Researcher: The target is a NucA/NucB deoxyribonuclease domain-containing protein from Streptomyces.

Target sequence: MFVVDGSRTPKIAINDKSAIDAGHPFLLTAMRNSKDGYLNRELAGCGKSVWNGPQSCDEYPFASTFEGGIGAQTMGVPVAEQRTQFRDLGKFMSTNRMKRGDQFLVAVTNVRREHGIYIAG

Starting minibinder: MDKIFFISKVEAARLAFDNQKISPKPLLKALNVLRKGFKKFVKENGGKVPGADEILKEIKDLKKEVRKEKKKEKKRQ

Computed backbone of the complex, before any changes:
């Protein structure tokens, strides 16, 4: 299970939690291919031109999964959070020896919804 | 990158359209990106991708359907 922690990456955790609540899948399939991941970013609308400044375009489902790309939910997040997420997901896949086609669950922690507003932390 | 990846994206686009998960305009943009990416993949493989014409036809047919829905939405306004 890959855990997205709202106290560690709050904006990413908000995007992921709200996407799952909206019906996006939380059982994802690893692609293990950076070229495929790059195309998924473009298909979701997170091309390089969307990344100008200190904000990064976050996607759920993740660009590194078969479920990413077309129809993914996107949100601007601090670049530092995106770097943390990249390292965390890379470590998760390496530690679990994930191969192309292997599935994993996503869980989000330290995010709550109060009166329709997502709060991380 | 392989043909299975592109097949999965065409299917995802079809499902997103059929289930009304994405508006026609952004879906058309995504389909154009997908078509360009697939053509590049075919070229990088020296044109030796079995079923490439069928995949391109599926993208073309879906784009046509999405354009029809975009036109219907304009008429409802």
């Amino acid at each position: 299970m890959f855990v997205v922690d709202g106290s560690r990456t709050p904006k990413i955790a908000i995007n992921d939690k709200s996407a799952i609540d909206a019906g996006h899948p939380f059982l994802l399939t690893a692609m293990r291919n950076s070229k495929d991941g790059y195309l998924n970013r473009e298909l979701a609308g997170c091309g390089k031109s969307v990344w100008n400044g200190p904000q990064s375009c976050d996607e759920y489902p993740f660009a590194s999964t078969f479920e990413g790309g077309i129809g993914a939910q996107t949100m601007g997040v601090p670049v530092a959070e995106q770097r943390t997420q990249f390292r965390d997901l890379g470590k998760f896949m390496s530690t679990n020896r994930m191969k192309r086609g292997d599935q994993f669950l996503v869980a989000v922690t330290n995010v709550r919804r109060e009166h329709g507003i997502y709060i991380a932390g | 990158m392989d043909k299975i990846f592109f097949i999965s994206k065409v299917e995802a686009a079809r499902l997103a359209f059929d289930n009304q998960k994405i508006s026609p305009k952004p879906l058309l943009k995504a389909l154009n990106v997908l078509r360009k990416g697939f053509k590049k993949f075919v070229k990088e493989n020296g044109g030796k991708v079995p079923g490439a014409d069928e995949i391109l036809k599926e993208i073309k047919d879906l784009k046509k359907e999405v354009r029809k829905e975009k036109k219907k939405e304009k008429k409802r306004q």

Modeller: All structures and binding outcomes here are computational predictions, not measurements.

Researcher: With phenylalanine 5 to serine and valine 33 to glutamine, is the binder stronger or weaker than our starting reference?

Modeller: Far weaker, as predicted. Phe5 rests against target Met31, Asp36, Leu39 and Asn40, and Val33 against target Glu42 and Leu43. The candidate has no reliable placement. Lost hydrophobic contact may explain this, but neither change is isolated.

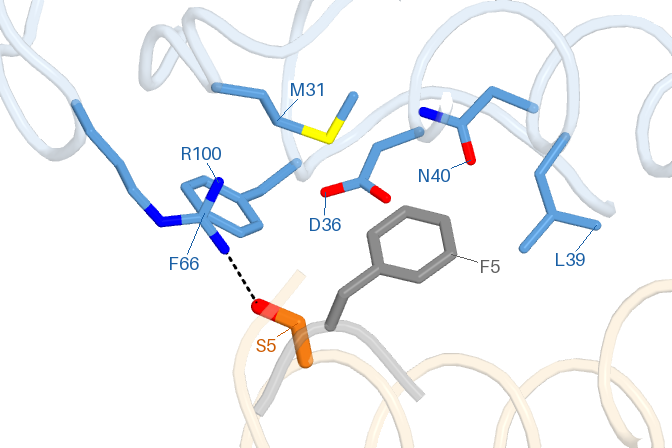
Phenylalanine 5 to serine, with the old side chain gray, the new orange, and target residues including Met31 and Leu39 blue. The close-ups each come from a single predicted structure, whose polar contacts are dashed; a bond that most other predictions lack is treated as absent in the text.

Researcher: How does serine 8 to arginine affect binding?

Modeller: It boosts predicted binding and becomes the reference. On the binder's first helix, serine only grazes target Phe66, whereas the longer arginine lies against it, probably covering more surface.

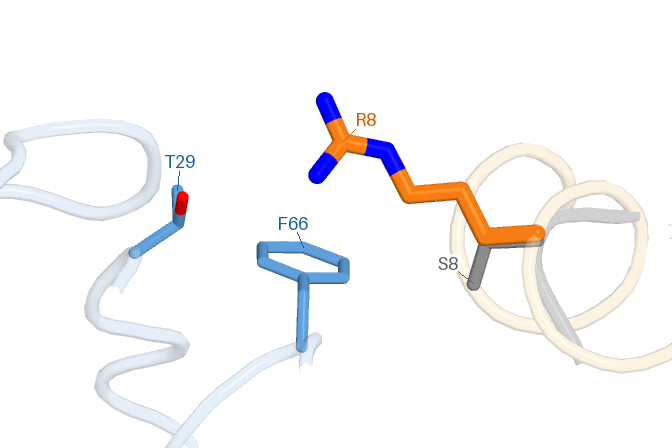
Serine 8 to arginine, with target Thr29 and Phe66.

Researcher: Following methionine 1 to leucine and phenylalanine 5 to tyrosine, how does the candidate compare?

Modeller: It is predicted to bind worse. Tyr5 adds a hydrogen bond to target Asn40 but loses target Phe66. Leu1 gives up methionine's contacts with target Lys35, Asp36 and Leu39, only brushing Asn33. These losses may outweigh the new bond.

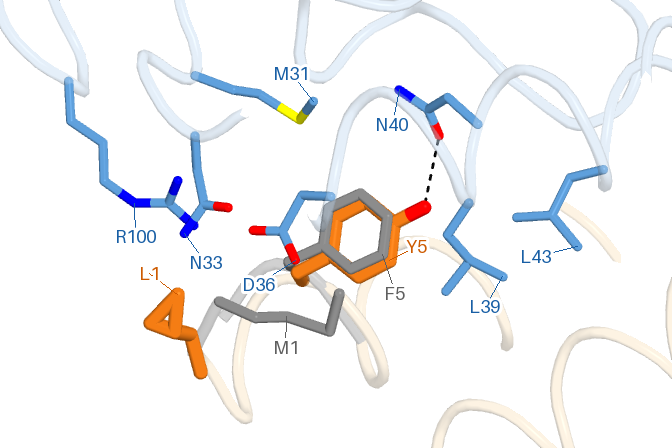
Methionine 1 to leucine and phenylalanine 5 to tyrosine, with target Asn33, Asp36, Leu39 and Asn40.

Researcher: Does aspartate 2 to lysine make a tighter or looser binder?

Modeller: Looser, in the model. Reversing this charge in the binder's opening loop removes a salt bridge to target Arg100, which a new contact between binder Ala13 and target Ile70 apparently cannot offset.

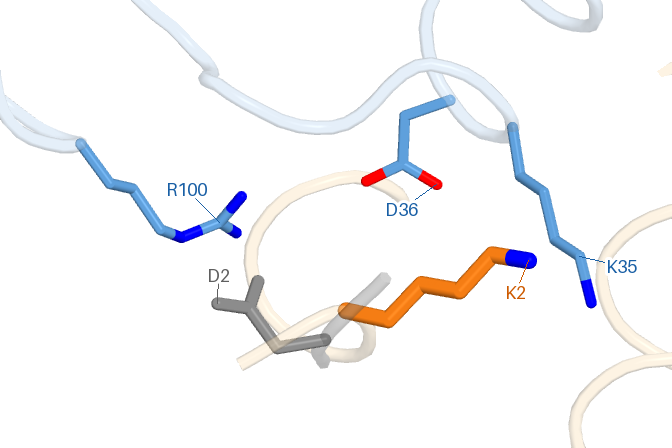
Aspartate 2 to lysine, with target Lys35, Asp36 and Arg100.

Researcher: Is the arginine 8 to alanine candidate stronger or weaker?

Modeller: Weaker, by prediction. Alanine keeps no steady target contact, suggesting this position needs enough length to reach target Phe66.

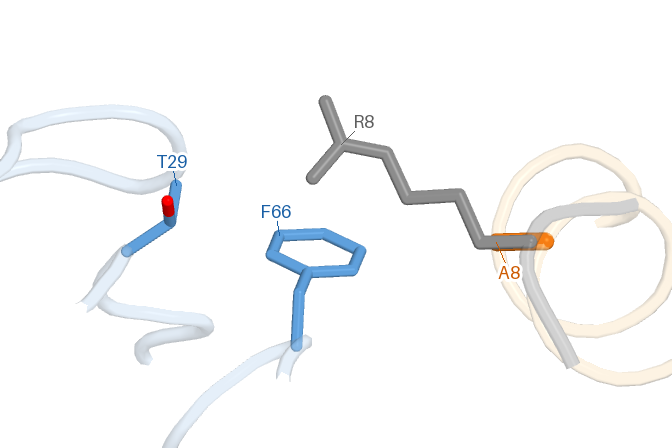
Arginine 8 to alanine, with target Thr29 and Phe66.

Researcher: What does alanine 30 to serine do to binding?

Modeller: It leaves predicted binding about as is, so the reference stays. This second-helix residue still meets target Ile70 and adds a hydrogen bond to target Leu43's backbone, while binder Arg8 gains a salt bridge to target Glu67. The contacts don't explain why nothing improves.

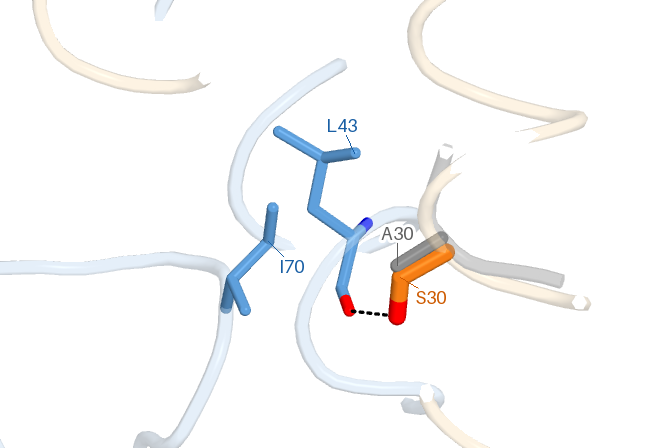
Alanine 30 to serine, with target Leu43 and Ile70.

Researcher: After methionine 1 to glutamate and lysine 9 to glycine, how does binding compare?

Modeller: It is computed to be far worse, with no dependable bound arrangement. In the reference, Lys9 touches target Leu43 and hydrogen-bonds to target Asn40 and the backbones of Phe66 and Gly68. Glycine removes that side chain and may loosen the helix, while glutamate could repel target Asp36. Either could be responsible.

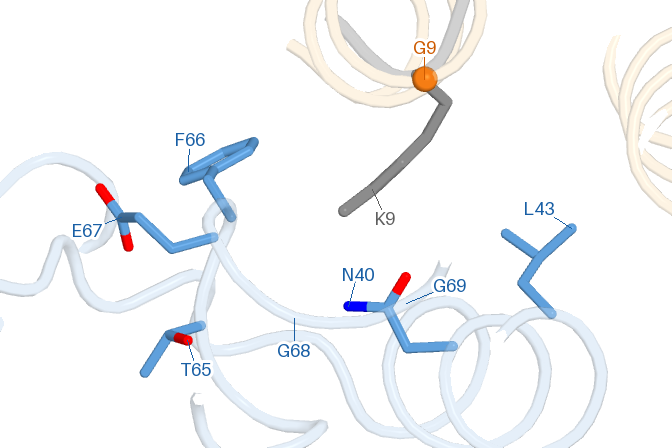
Lysine 9 to glycine, with target Asn40, Leu43, Phe66 and Gly68.

Researcher: Is binding tighter or looser with methionine 1 to lysine and alanine 13 to methionine?

Modeller: Looser, as modelled. Met13 reaches target Leu43 and Ile70, where alanine only skims the latter, and binder Ile22 also meets Ile70. But Lys1 loses target Lys35, Asp36 and Leu39, possibly the greater cost.

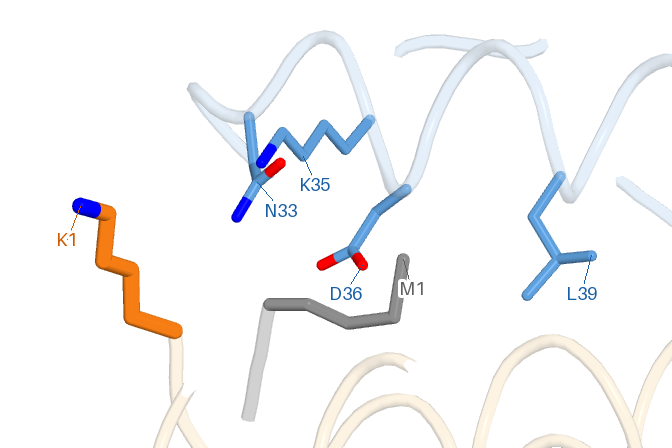
Methionine 1 to lysine, with target Asn33, Lys35, Asp36 and Leu39.

Researcher: Do leucine 27 to phenylalanine and alanine 30 to glycine make a stronger or weaker binder?

Modeller: Far weaker in the prediction, and its placement is uncertain. In the reference, Leu27 grazes target Ile70 and Ala30 sits against it. The ring might crowd this spot, or glycine might destabilize the second helix.

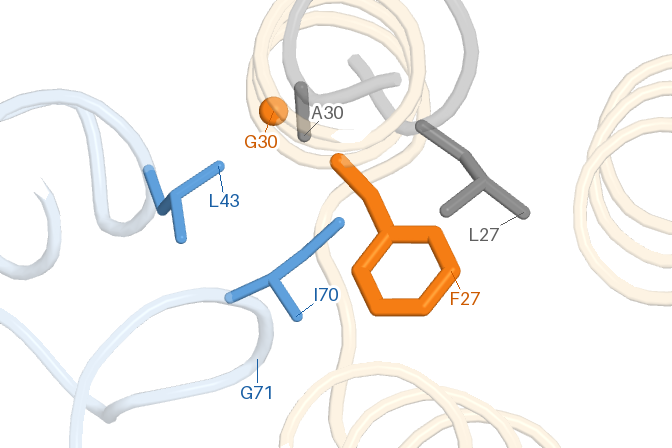
Leucine 27 to phenylalanine and alanine 30 to glycine, with target Leu43, Ile70 and Gly71.

Researcher: How does arginine 8 to lysine alter binding?

Modeller: Expected binding hardly moves, and arginine stays. Both long, positive side chains lean against target Phe66, so arginine's particular tip seems dispensable here.

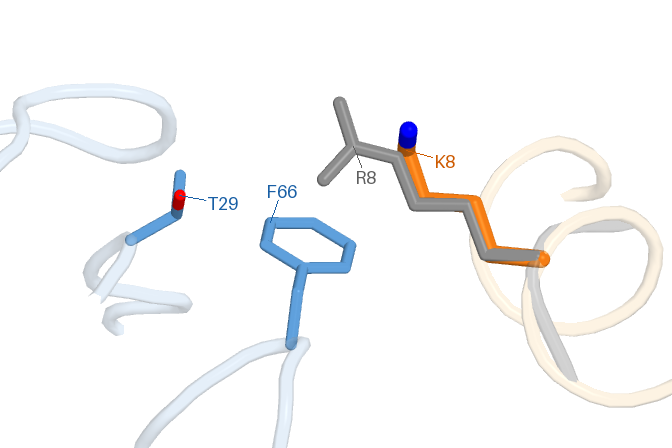
Arginine 8 to lysine, with target Thr29 and Phe66.

Researcher: Following phenylalanine 5 to tyrosine and lysine 9 to glutamine, how does the candidate fare?

Modeller: It is predicted to bind better, and both changes carry forward. Tyr5 touches less of the target but hydrogen-bonds to target Asn40, previously Lys9's partner. Gln9 keeps target Leu43 and bonds to the target backbone at Gly68 and now Ile70 instead of Phe66.

Binder Met1 loses target Lys35 but gains a backbone hydrogen bond to target Asp36, binder Ala13 meets target Ile70, and binder Asp2 loses its salt bridge. Tyrosine and glutamine may complement each other by not competing for Asn40, though neither earns credit alone.

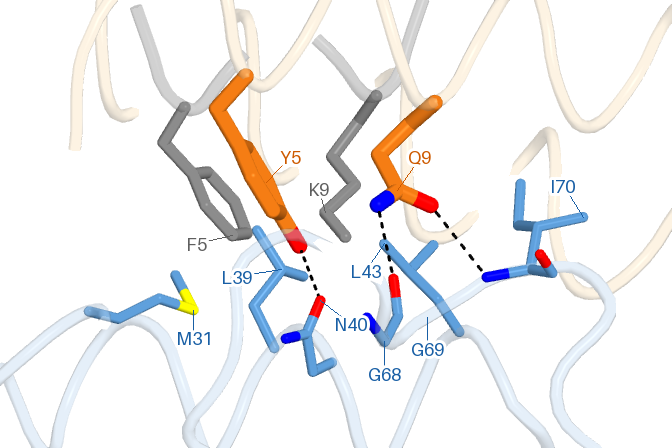
Phenylalanine 5 to tyrosine and lysine 9 to glutamine, with target Asn40, Leu43, Gly68 and Ile70.

Researcher: Against this reference, is methionine 1 to leucine tighter or looser?

Modeller: Tighter, by prediction, making it the new reference. Leu1 still touches target Asp36 but loses the hydrogen bond and target Leu39, so the contacts don't explain the gain. Leu1 with Tyr5 loses ground alongside Lys9, suggesting that context matters.

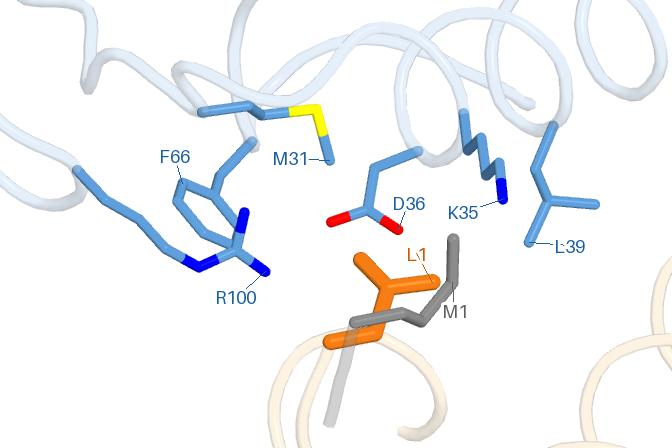
Methionine 1 to leucine, with target Lys35, Asp36 and Leu39.

Researcher: Is lysine 71 to alanine stronger or weaker?

Modeller: Neither; it is modelled about on par, and the reference stands. Neither side chain at this third-helix position steadily contacts the target.

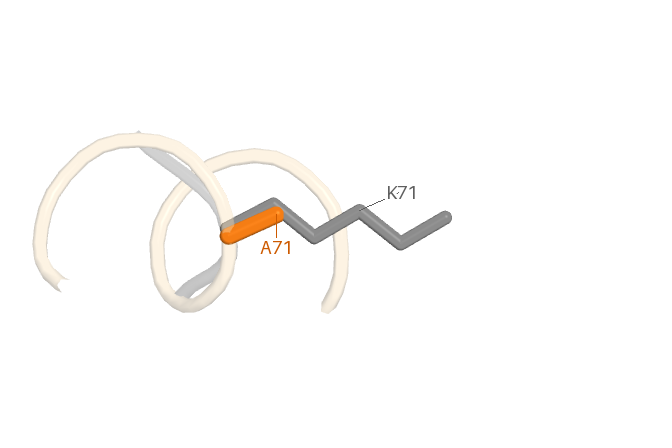
Lysine 71 to alanine, with no target residue close enough to draw.

Researcher: What effect does arginine 8 to tyrosine have?

Modeller: It sharply erodes predicted binding. Arg8 now both lies against target Phe66 and hydrogen-bonds to its backbone, whereas tyrosine merely brushes target Phe66 and Glu67. Binder Ala12 also loses target Ile70. A rigid ring probably cannot follow the flexible chain's path.

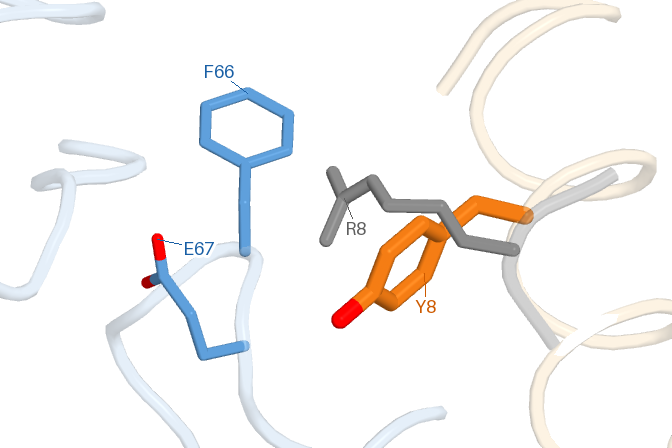
Arginine 8 to tyrosine, with target Phe66 and Glu67.

Researcher: After leucine 1 to lysine, how does the binder compare?

Modeller: It is expected to bind far worse. Lys1 still touches target Asp36, but its positive charge sits near target Lys35, suggesting repulsion. Binder Arg8 loses its hydrogen bond to target Phe66, and binder Ala12 its contact with target Ile70.

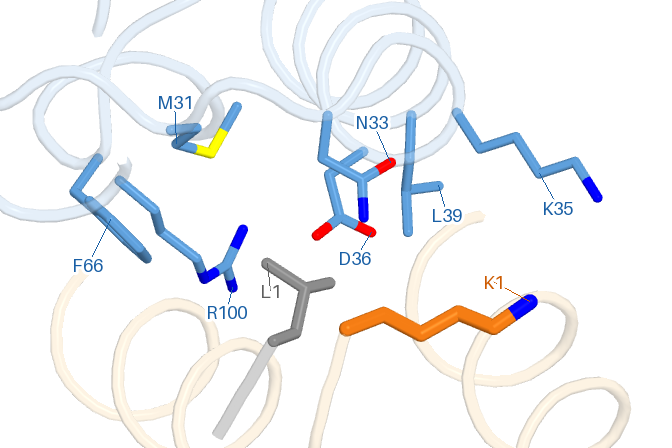
Leucine 1 to lysine, with target Lys35, Asp36 and Leu39.

Researcher: Do proline 26 to aspartate and alanine 30 to serine tighten or loosen binding?

Modeller: Neither; computed affinity roughly matches the reference, which stays. Position 26 has no steady target contact either way. Ser30 again keeps target Ile70 and bonds to target Leu43's backbone, perhaps only repaying the cost of taking its hydroxyl out of water.

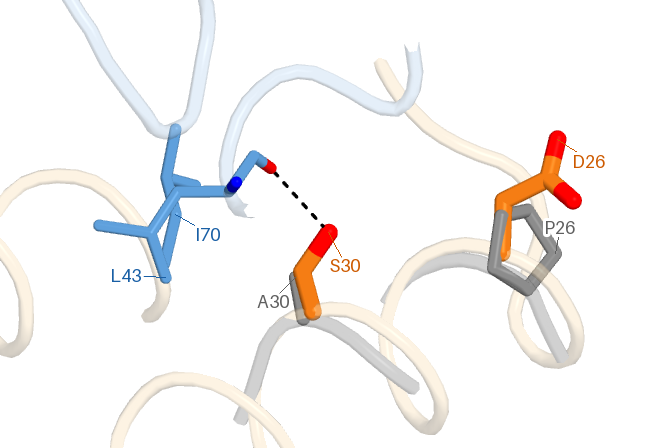
Proline 26 to aspartate and alanine 30 to serine, with target Leu43 and Ile70.

Researcher: Is tyrosine 5 to histidine stronger or weaker?

Modeller: Weaker, as predicted. Histidine keeps target Met31 and the hydrogen bond to target Asn40, and gains target Phe66, but no longer nestles against target Leu39 and Asn40. The bond alone seems insufficient without the larger ring's fit.

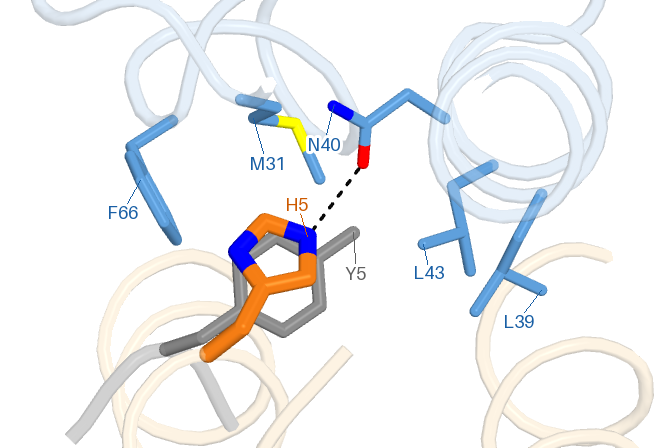
Tyrosine 5 to histidine, with target Met31, Leu39, Asn40 and Phe66.

Researcher: Which design is best overall?

Modeller: The one combining methionine 1 to leucine, phenylalanine 5 to tyrosine, serine 8 to arginine and lysine 9 to glutamine. It is predicted to bind far better than the start, with a confidently modelled interface.

Final sequence: LDKIYFIRQVEAARLAFDNQKISPKPLLKALNVLRKGFKKFVKENGGKVPGADEILKEIKDLKKEVRKEKKKEKKRQ

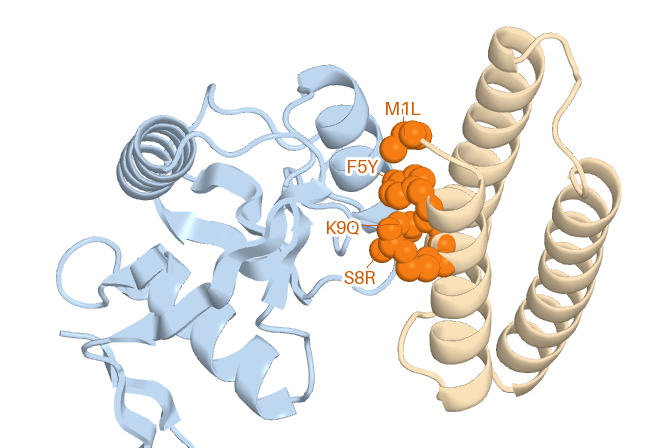
The final complex, with the target pale blue, the binder pale orange and side chains that differ from the start as orange spheres.

Researcher: What does this target want from a binder?

Modeller: The predictions favor a first helix with a large aromatic at position 5 against target Met31, Leu39 and Asn40, ideally tyrosine paired with Gln9, which bonds to the target backbone at Gly68 and Ile70. They favor a long, flexible arginine or lysine at 8 beside target Phe66 and, given Tyr5 and Gln9, leucine at 1 beside target Asp36.

Nonpolar binder residues complete the interface: Phe6 on target Leu39, Val33 and Leu34 on target Leu43, and Ala12, Ala13 and Ala30 around target Ile70.

The predictions disfavor lysine at binder positions 1 or 2, histidine at 5, and short side chains or tyrosine at 8. Serine at 5 and glycine at 9 or 30 are suspect, though seen only in paired changes. An extra hydrogen bond from position 30 brings no clear predicted gain.